# Shaping a nanobody against a DUF4371 domain-containing protein

The starting design is a 120-residue nanobody modelled against a deuterostome DUF4371 domain-containing protein. Nothing here is measured experimentally: structures and binding effects alike are computed.

Target: MSENLNEQLDKDLSTCRWFSIQCDESVDSSSTAQLMVFIRMVFADFSTKEELLTLIPLRTTTRGVDIYNAIKTYPLEKLVSVTTDGAPGMVGCRVGFIAHCKNDPDFPPFLHYHLPF

Starting nanobody: QVQLQESGGGLVQAGGSLRLSCAASGSDSYSLLMGWYRQAPGKQRELLASINRAGEASYADSVKDRFTISRDNAKNTVYLQINSLKPEDTAVYYCNSANLLRDGSPRIYWGQGTQVTVSS

Folding the sequences together gives this model.
Amino acid sequence: MSENLNEQLDKDLSTCRWFSIQCDESVDSSSTAQLMVFIRMVFADFSTKEELLTLIPLRTTTRGVDIYNAIKTYPLEKLVSVTTDGAPGMVGCRVGFIAHCKNDPDFPPFLHYHLPF
Amino acid sequence: QVQLQESGGGLVQAGGSLRLSCAASGSDSYSLLMGWYRQAPGKQRELLASINRAGEASYADSVKDRFTISRDNAKNTVYLQINSLKPEDTAVYYCNSANLLRDGSPRIYWGQGTQVTVSS
Repeated sequence: MSENLNEQLDKDLSTCRWFSIQCDESVDSSSTAQLMVFIRMVFADFSTKEELLTLIPLRTTTRGVDIYNAIKTYPLEKLVSVTTDGAPGMVGCRVGFIAHCKNDPDFPPFLHYHLPF
Repeated sequence: QVQLQESGGGLVQAGGSLRLSCAASGSDSYSLLMGWYRQAPGKQRELLASINRAGEASYADSVKDRFTISRDNAKNTVYLQINSLKPEDTAVYYCNSANLLRDGSPRIYWGQGTQVTVSS
């Protein structure tokens, strides 16, 4: 994952009232399974934004801890839920990510929605 | 389904006060941002105030000195205290809620509205 964050995303996160994270599996035209990580934000005027944070190929070098490290600097008091789908090819990455979030004492409670594949 | 029910509207003389309430009930969705709008005859609906679960409020400039939004998360209820009422505050007042659905997406629900009429 890149250490650089979108400056506009940082501004949106600072001004939004809450956000949620969605992890979805996709298969690209190369038949490579990929983890898509989305953020959904709701603002004080009830406007919404959805941004693709990252698109991660399912390889042994991409782990759940990498996703966790990318988001742990966000204003986590605004994080209300994480949604993951049930795709079998992505279980290790998703489980690792959620486990790091739940095991970190500075990471506030959030709702975890698991959608069956 | 989420249902929002406003109450507390009515007829009041200029300079008076009202406290509006809006209770959310329904399915297993989760209200994260609640707000109040109003719509006067012939005008567009305008946002007055919103409040998140942490109690952070935002106000339209036109009302910030006279209106106060609050919420009770345990009751899923949002309140609007409206003070120093003027005839131009006459409108239907609507509450709304941005809820978190089980797939993580936001959904906006609206109440049916409560009439506030301010006589001079």

Numbering is sequential along each chain, without an antibody scheme. The nanobody lies across the target's strands and neighbouring loops. CDR1 rests on target Trp18, Val80 and Leu111, CDR3 reaches from target Thr48 to Tyr113, and all three CDRs join the framework around target Phe46. Each mutant is built on, and compared with, the best design so far, called the working design. Substitutions are always in the binder.

## Asn52Ala

Asn52, in CDR2, grazes target Arg17. Is this mutant predicted to at least match the start? Yes, it surpasses it and becomes the working design. Alanine also grazes Arg17, so the contacts leave the gain unexplained.

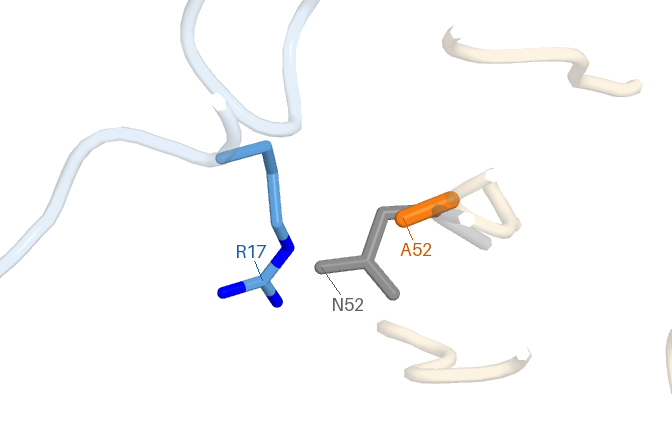
Asn52Ala beside target Arg17, with the old side chain gray, the new one orange and target residues blue. Each close-up shows one of several predicted models, with close polar atoms joined by dashes; some don't hold up in repeat predictions, and the text doesn't count them.

## Tyr30Ile/Leu101Tyr

Neither Tyr30 (CDR1) nor Leu101 (CDR3) steadily touches the target in the working design. How well does this mutant bind? Probably better, the prediction says, so both substitutions stay. Ile30 brushes target Leu111 and Tyr101 brushes target Tyr113, while binder Leu33 loses target Arg17. A little extra nonpolar contact may help, though neither substitution can be credited alone.

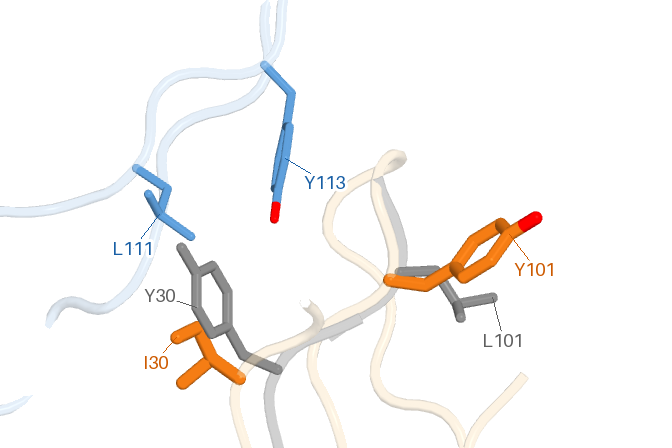
Tyr30Ile/Leu101Tyr with target Leu111 and Tyr113.

## Leu32Phe/Pro106Ile

Leu32 (CDR1) rests on target Trp18 and Val80, and Pro106 (CDR3) on target Val42 and Thr48. Does the mutant improve predicted binding? No, it is a large regression, with no reliable placement. Both replacements remain hydrophobic, so shape may be the difficulty.

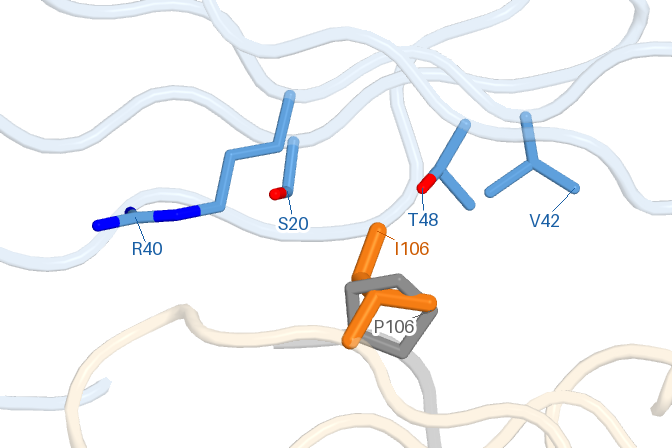
Pro106Ile with target Ser20, Arg40, Val42 and Thr48.

## Leu33Tyr/Ser105Gly

Leu33 (CDR1) lies against target Ala44 and Phe46, while Ser105 (CDR3) skims target Arg40. What happens to the computed favourability of binding? It drops steeply, and the complex becomes uncertain. Tyrosine may fit poorly, or glycine may loosen the loop.

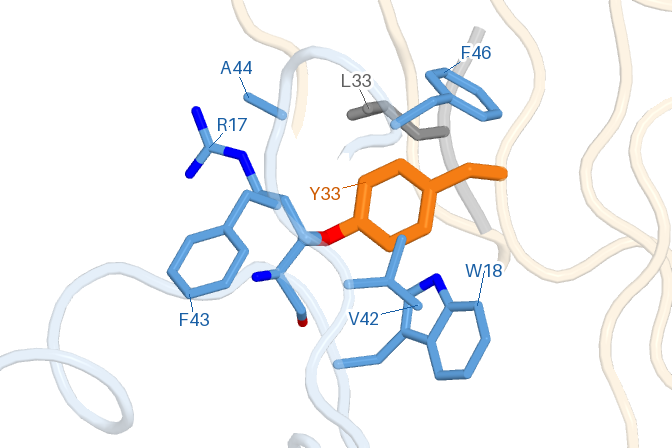
Leu33Tyr among target Arg17, Trp18, Val42, Ala44 and Phe46.

## Ala52Lys/Gly104Leu

Ala52 grazes target Arg17, and the backbone of Gly104 (CDR3) hydrogen-bonds to target Ser20. Does this mutant keep up with the working design? No, it is predicted to fall far short, with no dependable docking. Lysine could repel Arg17, and leucine could crowd the backbone contact.

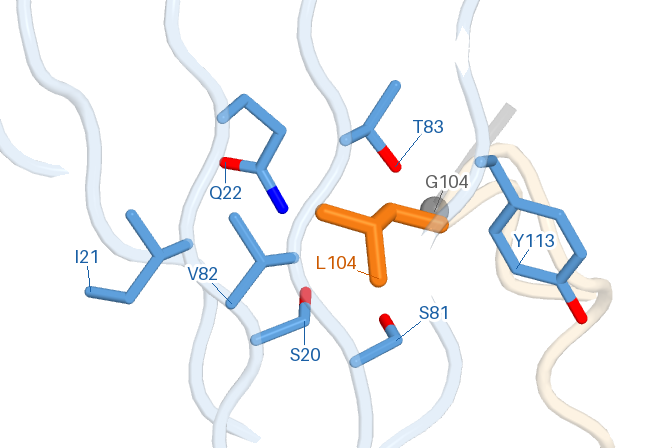
Gly104Leu laid onto the earlier pose, near target Ser20, Gln22, Ser81 and Thr83.

## Leu100Ile/Asp103Gly

In CDR3, Leu100 sits against target Val80 and Ser81, and Asp103 lightly touches target Gln22, Arg40, Thr83 and Leu115. How strong is the expected binding now? Probably far weaker, and the position is unresolved. Branching nearer the backbone or a floppier loop could be responsible.

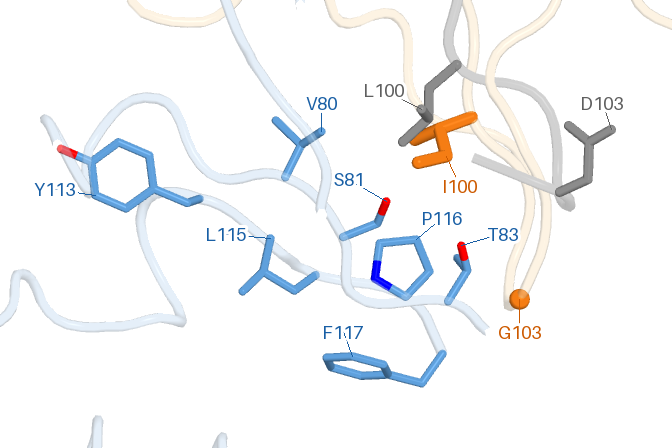
Leu100Ile/Asp103Gly near target Val80, Ser81, Thr83 and Leu115.

## Leu32Ser/Gly104Gln

Leu32 covers target Trp18 and Val80, and Gly104 bonds through its backbone to target Ser20. Is this a predicted improvement? No, it is a major setback, without a trustworthy arrangement. Serine gives up hydrophobic surface, and glutamine needs room that glycine does not; either may matter.

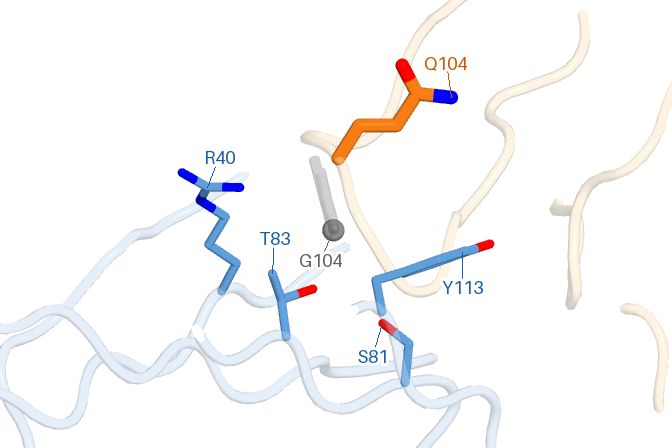
Gly104Gln laid onto the earlier pose, near target Arg40, Ser81, Thr83 and Tyr113.

## Glu56Arg/Pro106Met

Glu56 (CDR2) lies against target Arg17, and Pro106 against target Val42 and Thr48. How does the computed favourability of binding respond? It rises greatly, and both substitutions join the working design.

The nanobody shifts. Arg56 presses against target Trp18, Glu77 and Pro108 and hydrogen-bonds to the Glu77 backbone, while Met106 meets target Arg40 and Thr48. Binder Ile30 gains target Tyr113, and binder Leu32 trades Trp18 for Ser81 and Leu111. Binder Leu33 leaves Ala44, and binder Tyr37 leaves Phe46.

Arginine plausibly suits an aromatic ring beside an acidic residue, and flexible methionine can mould itself to a strand surface. Their separate contributions are unknown.

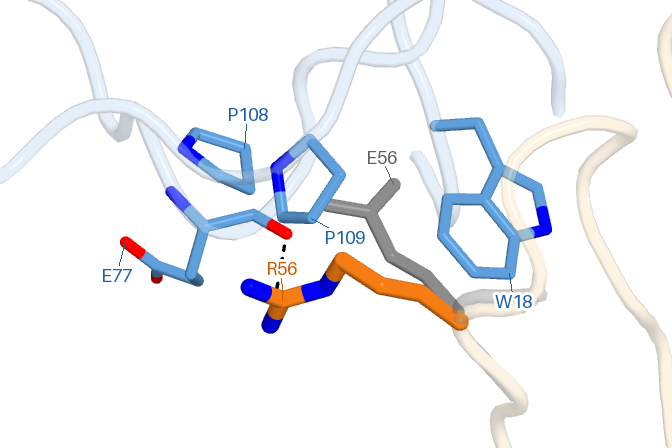
Glu56Arg with target Trp18, Glu77, Pro108 and Pro109, the old binder laid onto the new pose.

## Leu33Thr/Gly104Asp

Leu33 now nestles among target Trp18, Val42, Phe46 and Val80, and the Gly104 backbone hydrogen-bonds to target Arg40. Does this mutant hold its own? No, it is predicted to be far worse and cannot be placed reliably. Threonine may underfill the hydrophobic patch, and any attraction between aspartate and Arg40 apparently fails to compensate.

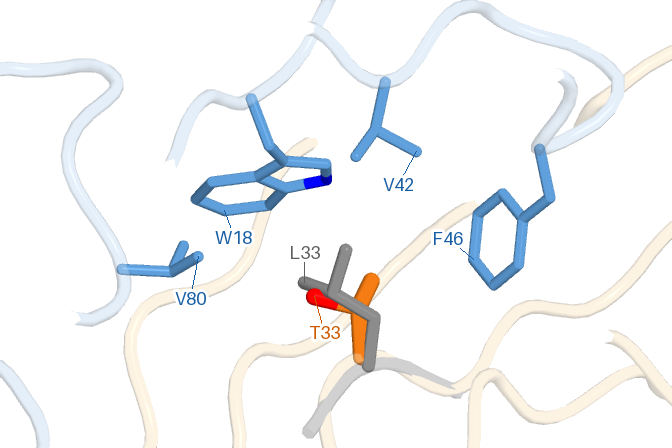
Leu33Thr laid onto the earlier pose, among target Trp18, Val42, Phe46 and Val80.

## Leu33Tyr/Leu100Phe

Leu33 occupies that same patch, while Leu100 now leans on target Tyr113. How well is this mutant expected to bind? Probably much less well, with no clear docking. Either ring may be too bulky, even beside aromatic partners.

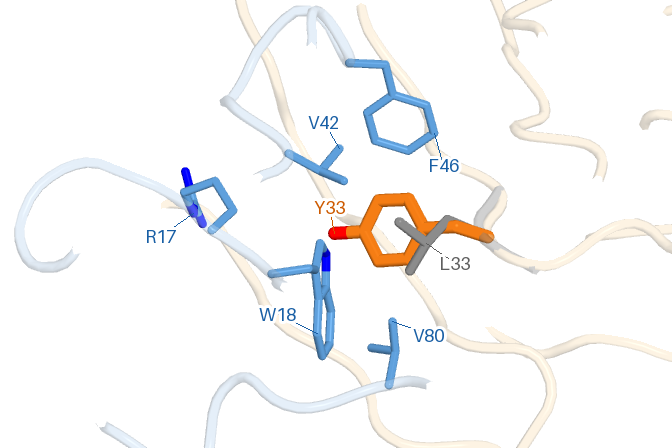
Leu33Tyr laid onto the earlier pose, among target Arg17, Trp18, Val42, Phe46 and Val80.

## Leu33Phe

Here only Leu33 changes, amid target Trp18, Val42, Phe46 and Val80. Does predicted binding improve? No, it regresses sharply and the placement becomes unreliable. Hydrophobicity alone seems insufficient: the site probably needs leucine's size and shape, consistent with the tyrosine and threonine mutants.

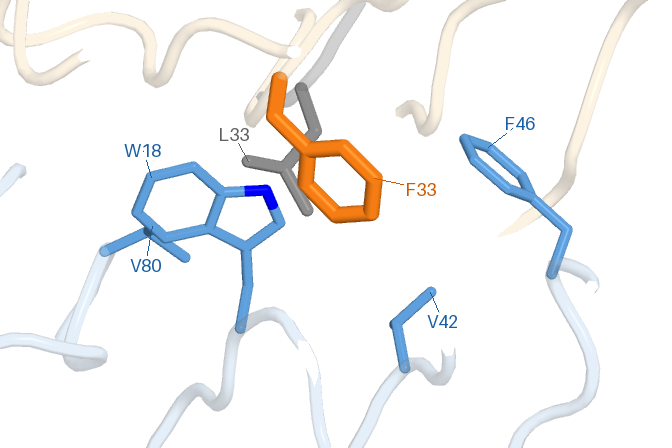
Leu33Phe among target Trp18, Val42, Phe46 and Val80.

## Arg56Gly/Ile108Tyr

Arg56 engages target Trp18, Glu77 and Pro108, and binder Ile108 (CDR3) rests on target Phe46. Which way does the computed favourability move? Far down, leaving no convincing complex. Losing arginine's reach is a plausible cause, though tyrosine could also crowd Phe46.

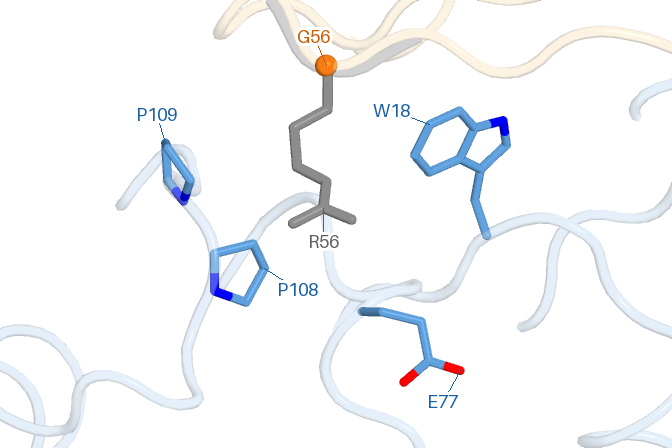
Arg56Gly laid onto the earlier pose, with target Trp18, Glu77, Pro108 and Pro109.

## Leu100Pro/Met106Leu

Leu100 contacts target Tyr113, and Met106 spans target Arg40 and Thr48. Is the mutant at least as good as the working design? No, its predicted binding is far poorer and its orientation uncertain. Proline may distort CDR3, or leucine may lack methionine's reach.

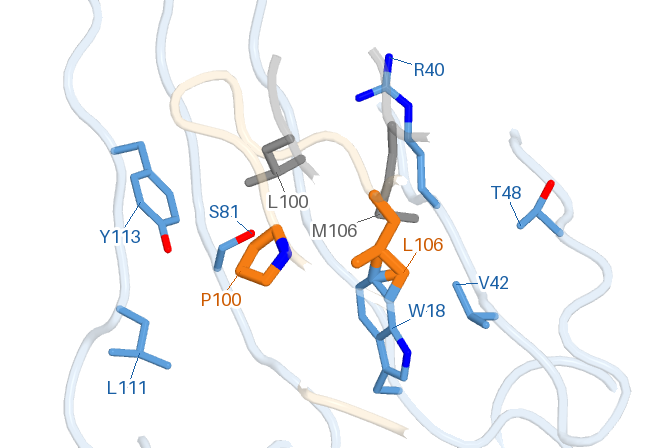
Leu100Pro/Met106Leu with target Arg40, Val42, Thr48 and Tyr113.

## Gly104Tyr

Gly104 holds target Arg40 through a backbone hydrogen bond. With tyrosine here, how good is the modelled binding? Probably far worse, and no stable placement emerges. This single substitution suggests that the loop needs glycine's smallness or backbone freedom, which also fits the leucine, glutamine and aspartate mutants.

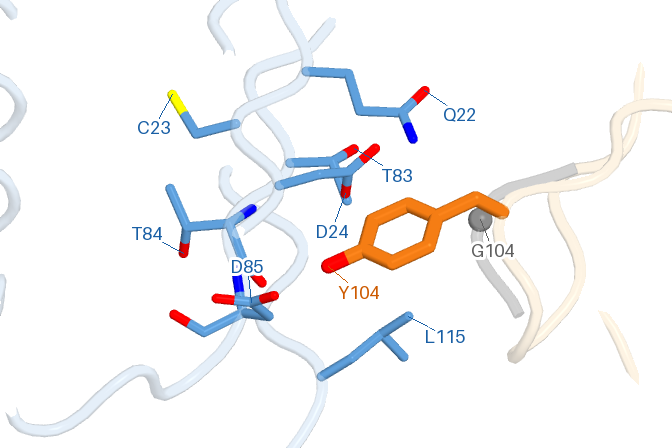
Gly104Tyr near target Gln22, Asp24, Thr83 and Leu115.

## Leu32Thr/Tyr101Ala

Leu32 lies across target Val80, Ser81 and Leu111, and Tyr101 skims target Tyr113 and Leu115. Is this a step forward in predicted binding? No, it is a long step back, with the docking unresolved. Both substitutions remove nonpolar surface, which may be the cost.

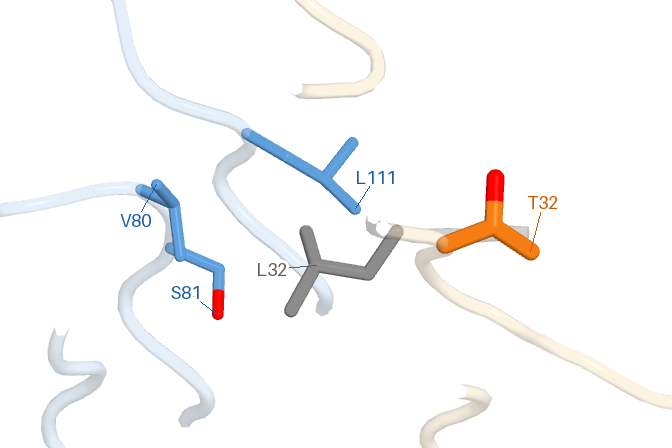
Leu32Thr laid onto the earlier pose, with target Val80, Ser81 and Leu111.

## Ser58Leu/Ser97Leu

Ser58 (CDR2) hydrogen-bonds to target Arg17 and touches Trp18, while Ser97 (CDR3) grazes target Phe46. How is the computed favourability affected? It falls a long way. Leu58 contacts both partners but cannot form a side-chain hydrogen bond, and Leu97 still only grazes Phe46. The nanobody shifts, and binder Ala52 loses target Val80. The missing bond or the added bulk may be responsible.

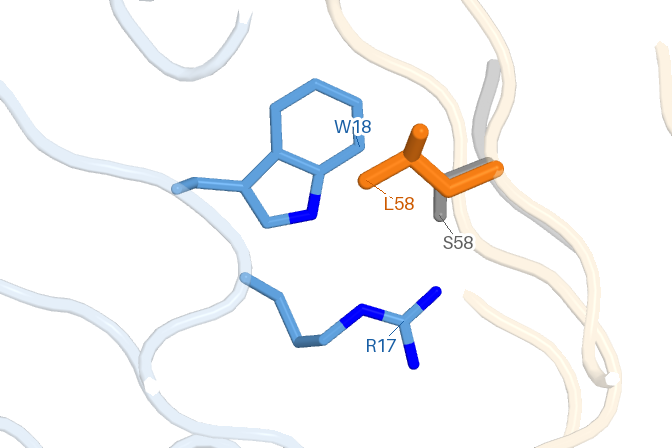
Ser58Leu beside target Arg17 and Trp18.

## Arg102Gln

Arg102 (CDR3) lightly touches target Tyr113 and Leu115. Does the mutant reach the working design's level? Yes, it is predicted to roughly match it, but without a gain it is not kept. Gln102 brushes the same residues and target Pro116, while binder Ile30 gains target Leu111 and binder Ala52 gains target Trp18. The positive charge seems dispensable here.

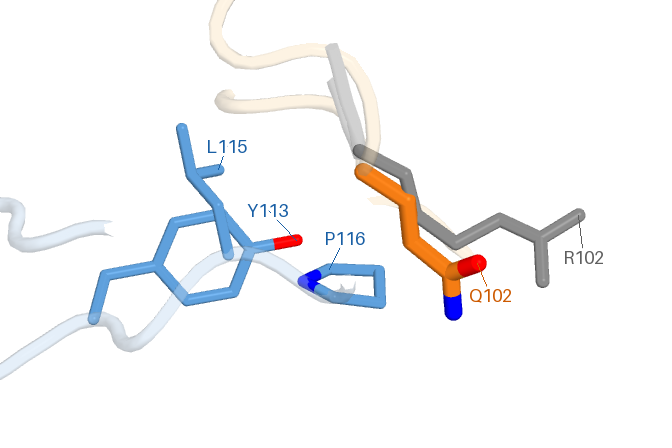
Arg102Gln near target Tyr113, Leu115 and Pro116.

## Leu32Ala/Tyr101Gly

Leu32 covers target Val80, Ser81 and Leu111, with Tyr101 at the edge of target Tyr113 and Leu115. How well should this mutant bind? Probably far less well, the prediction says, and its placement is unreliable. Lost packing is plausible, but Leu32 never changes alone, so its share is uncertain.

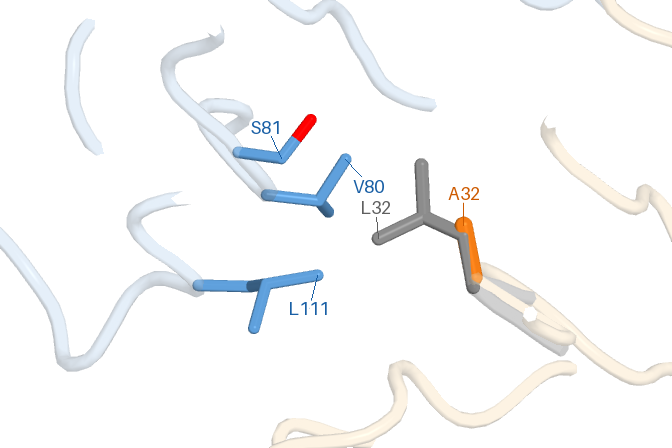
Leu32Ala laid onto the earlier pose, with target Val80, Ser81 and Leu111.

## What this target wants from a binder

The best design carries Tyr30Ile/Asn52Ala/Glu56Arg/Leu101Tyr/Pro106Met. It is predicted to bind far better than the start, with a moderately confident interface.

Final nanobody: QVQLQESGGGLVQAGGSLRLSCAASGSDSISLLMGWYRQAPGKQRELLASIARAGRASYADSVKDRFTISRDNAKNTVYLQINSLKPEDTAVYYCNSANLYRDGSMRIYWGQGTQVTVSS

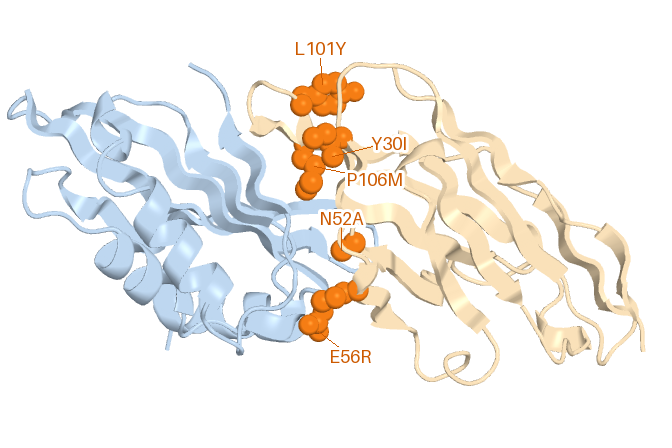
The final complex, with the target pale blue, the binder pale orange and side chains that differ from the start as orange spheres.

The predictions favor a fitted hydrophobic centre: binder Leu33 among target Trp18, Val42, Phe46 and Val80, with binder Asn96, Ala98 and Ile108 also against Phe46. Beside it, aliphatic Leu32 covers target Val80 and Leu111, while Ile30 and Leu100 meet target Tyr113.

In CDR2, they favor small Ala52, long, positive Arg56 reaching target Trp18 and Glu77, and a hydroxyl at 58 for target Arg17. In CDR3, they favor Gly104 bonding to target Arg40 and flexible Met106 over target Arg40 and Thr48. Position 102 accepts glutamine as well as arginine.

The clearest things to avoid, on these predictions, are an aromatic ring at binder position 33 and a bulky side chain at 104. Replacing Leu32 or Leu100, or trimming Arg56 or Tyr101, also looks unfavorable, though that evidence comes only from paired substitutions.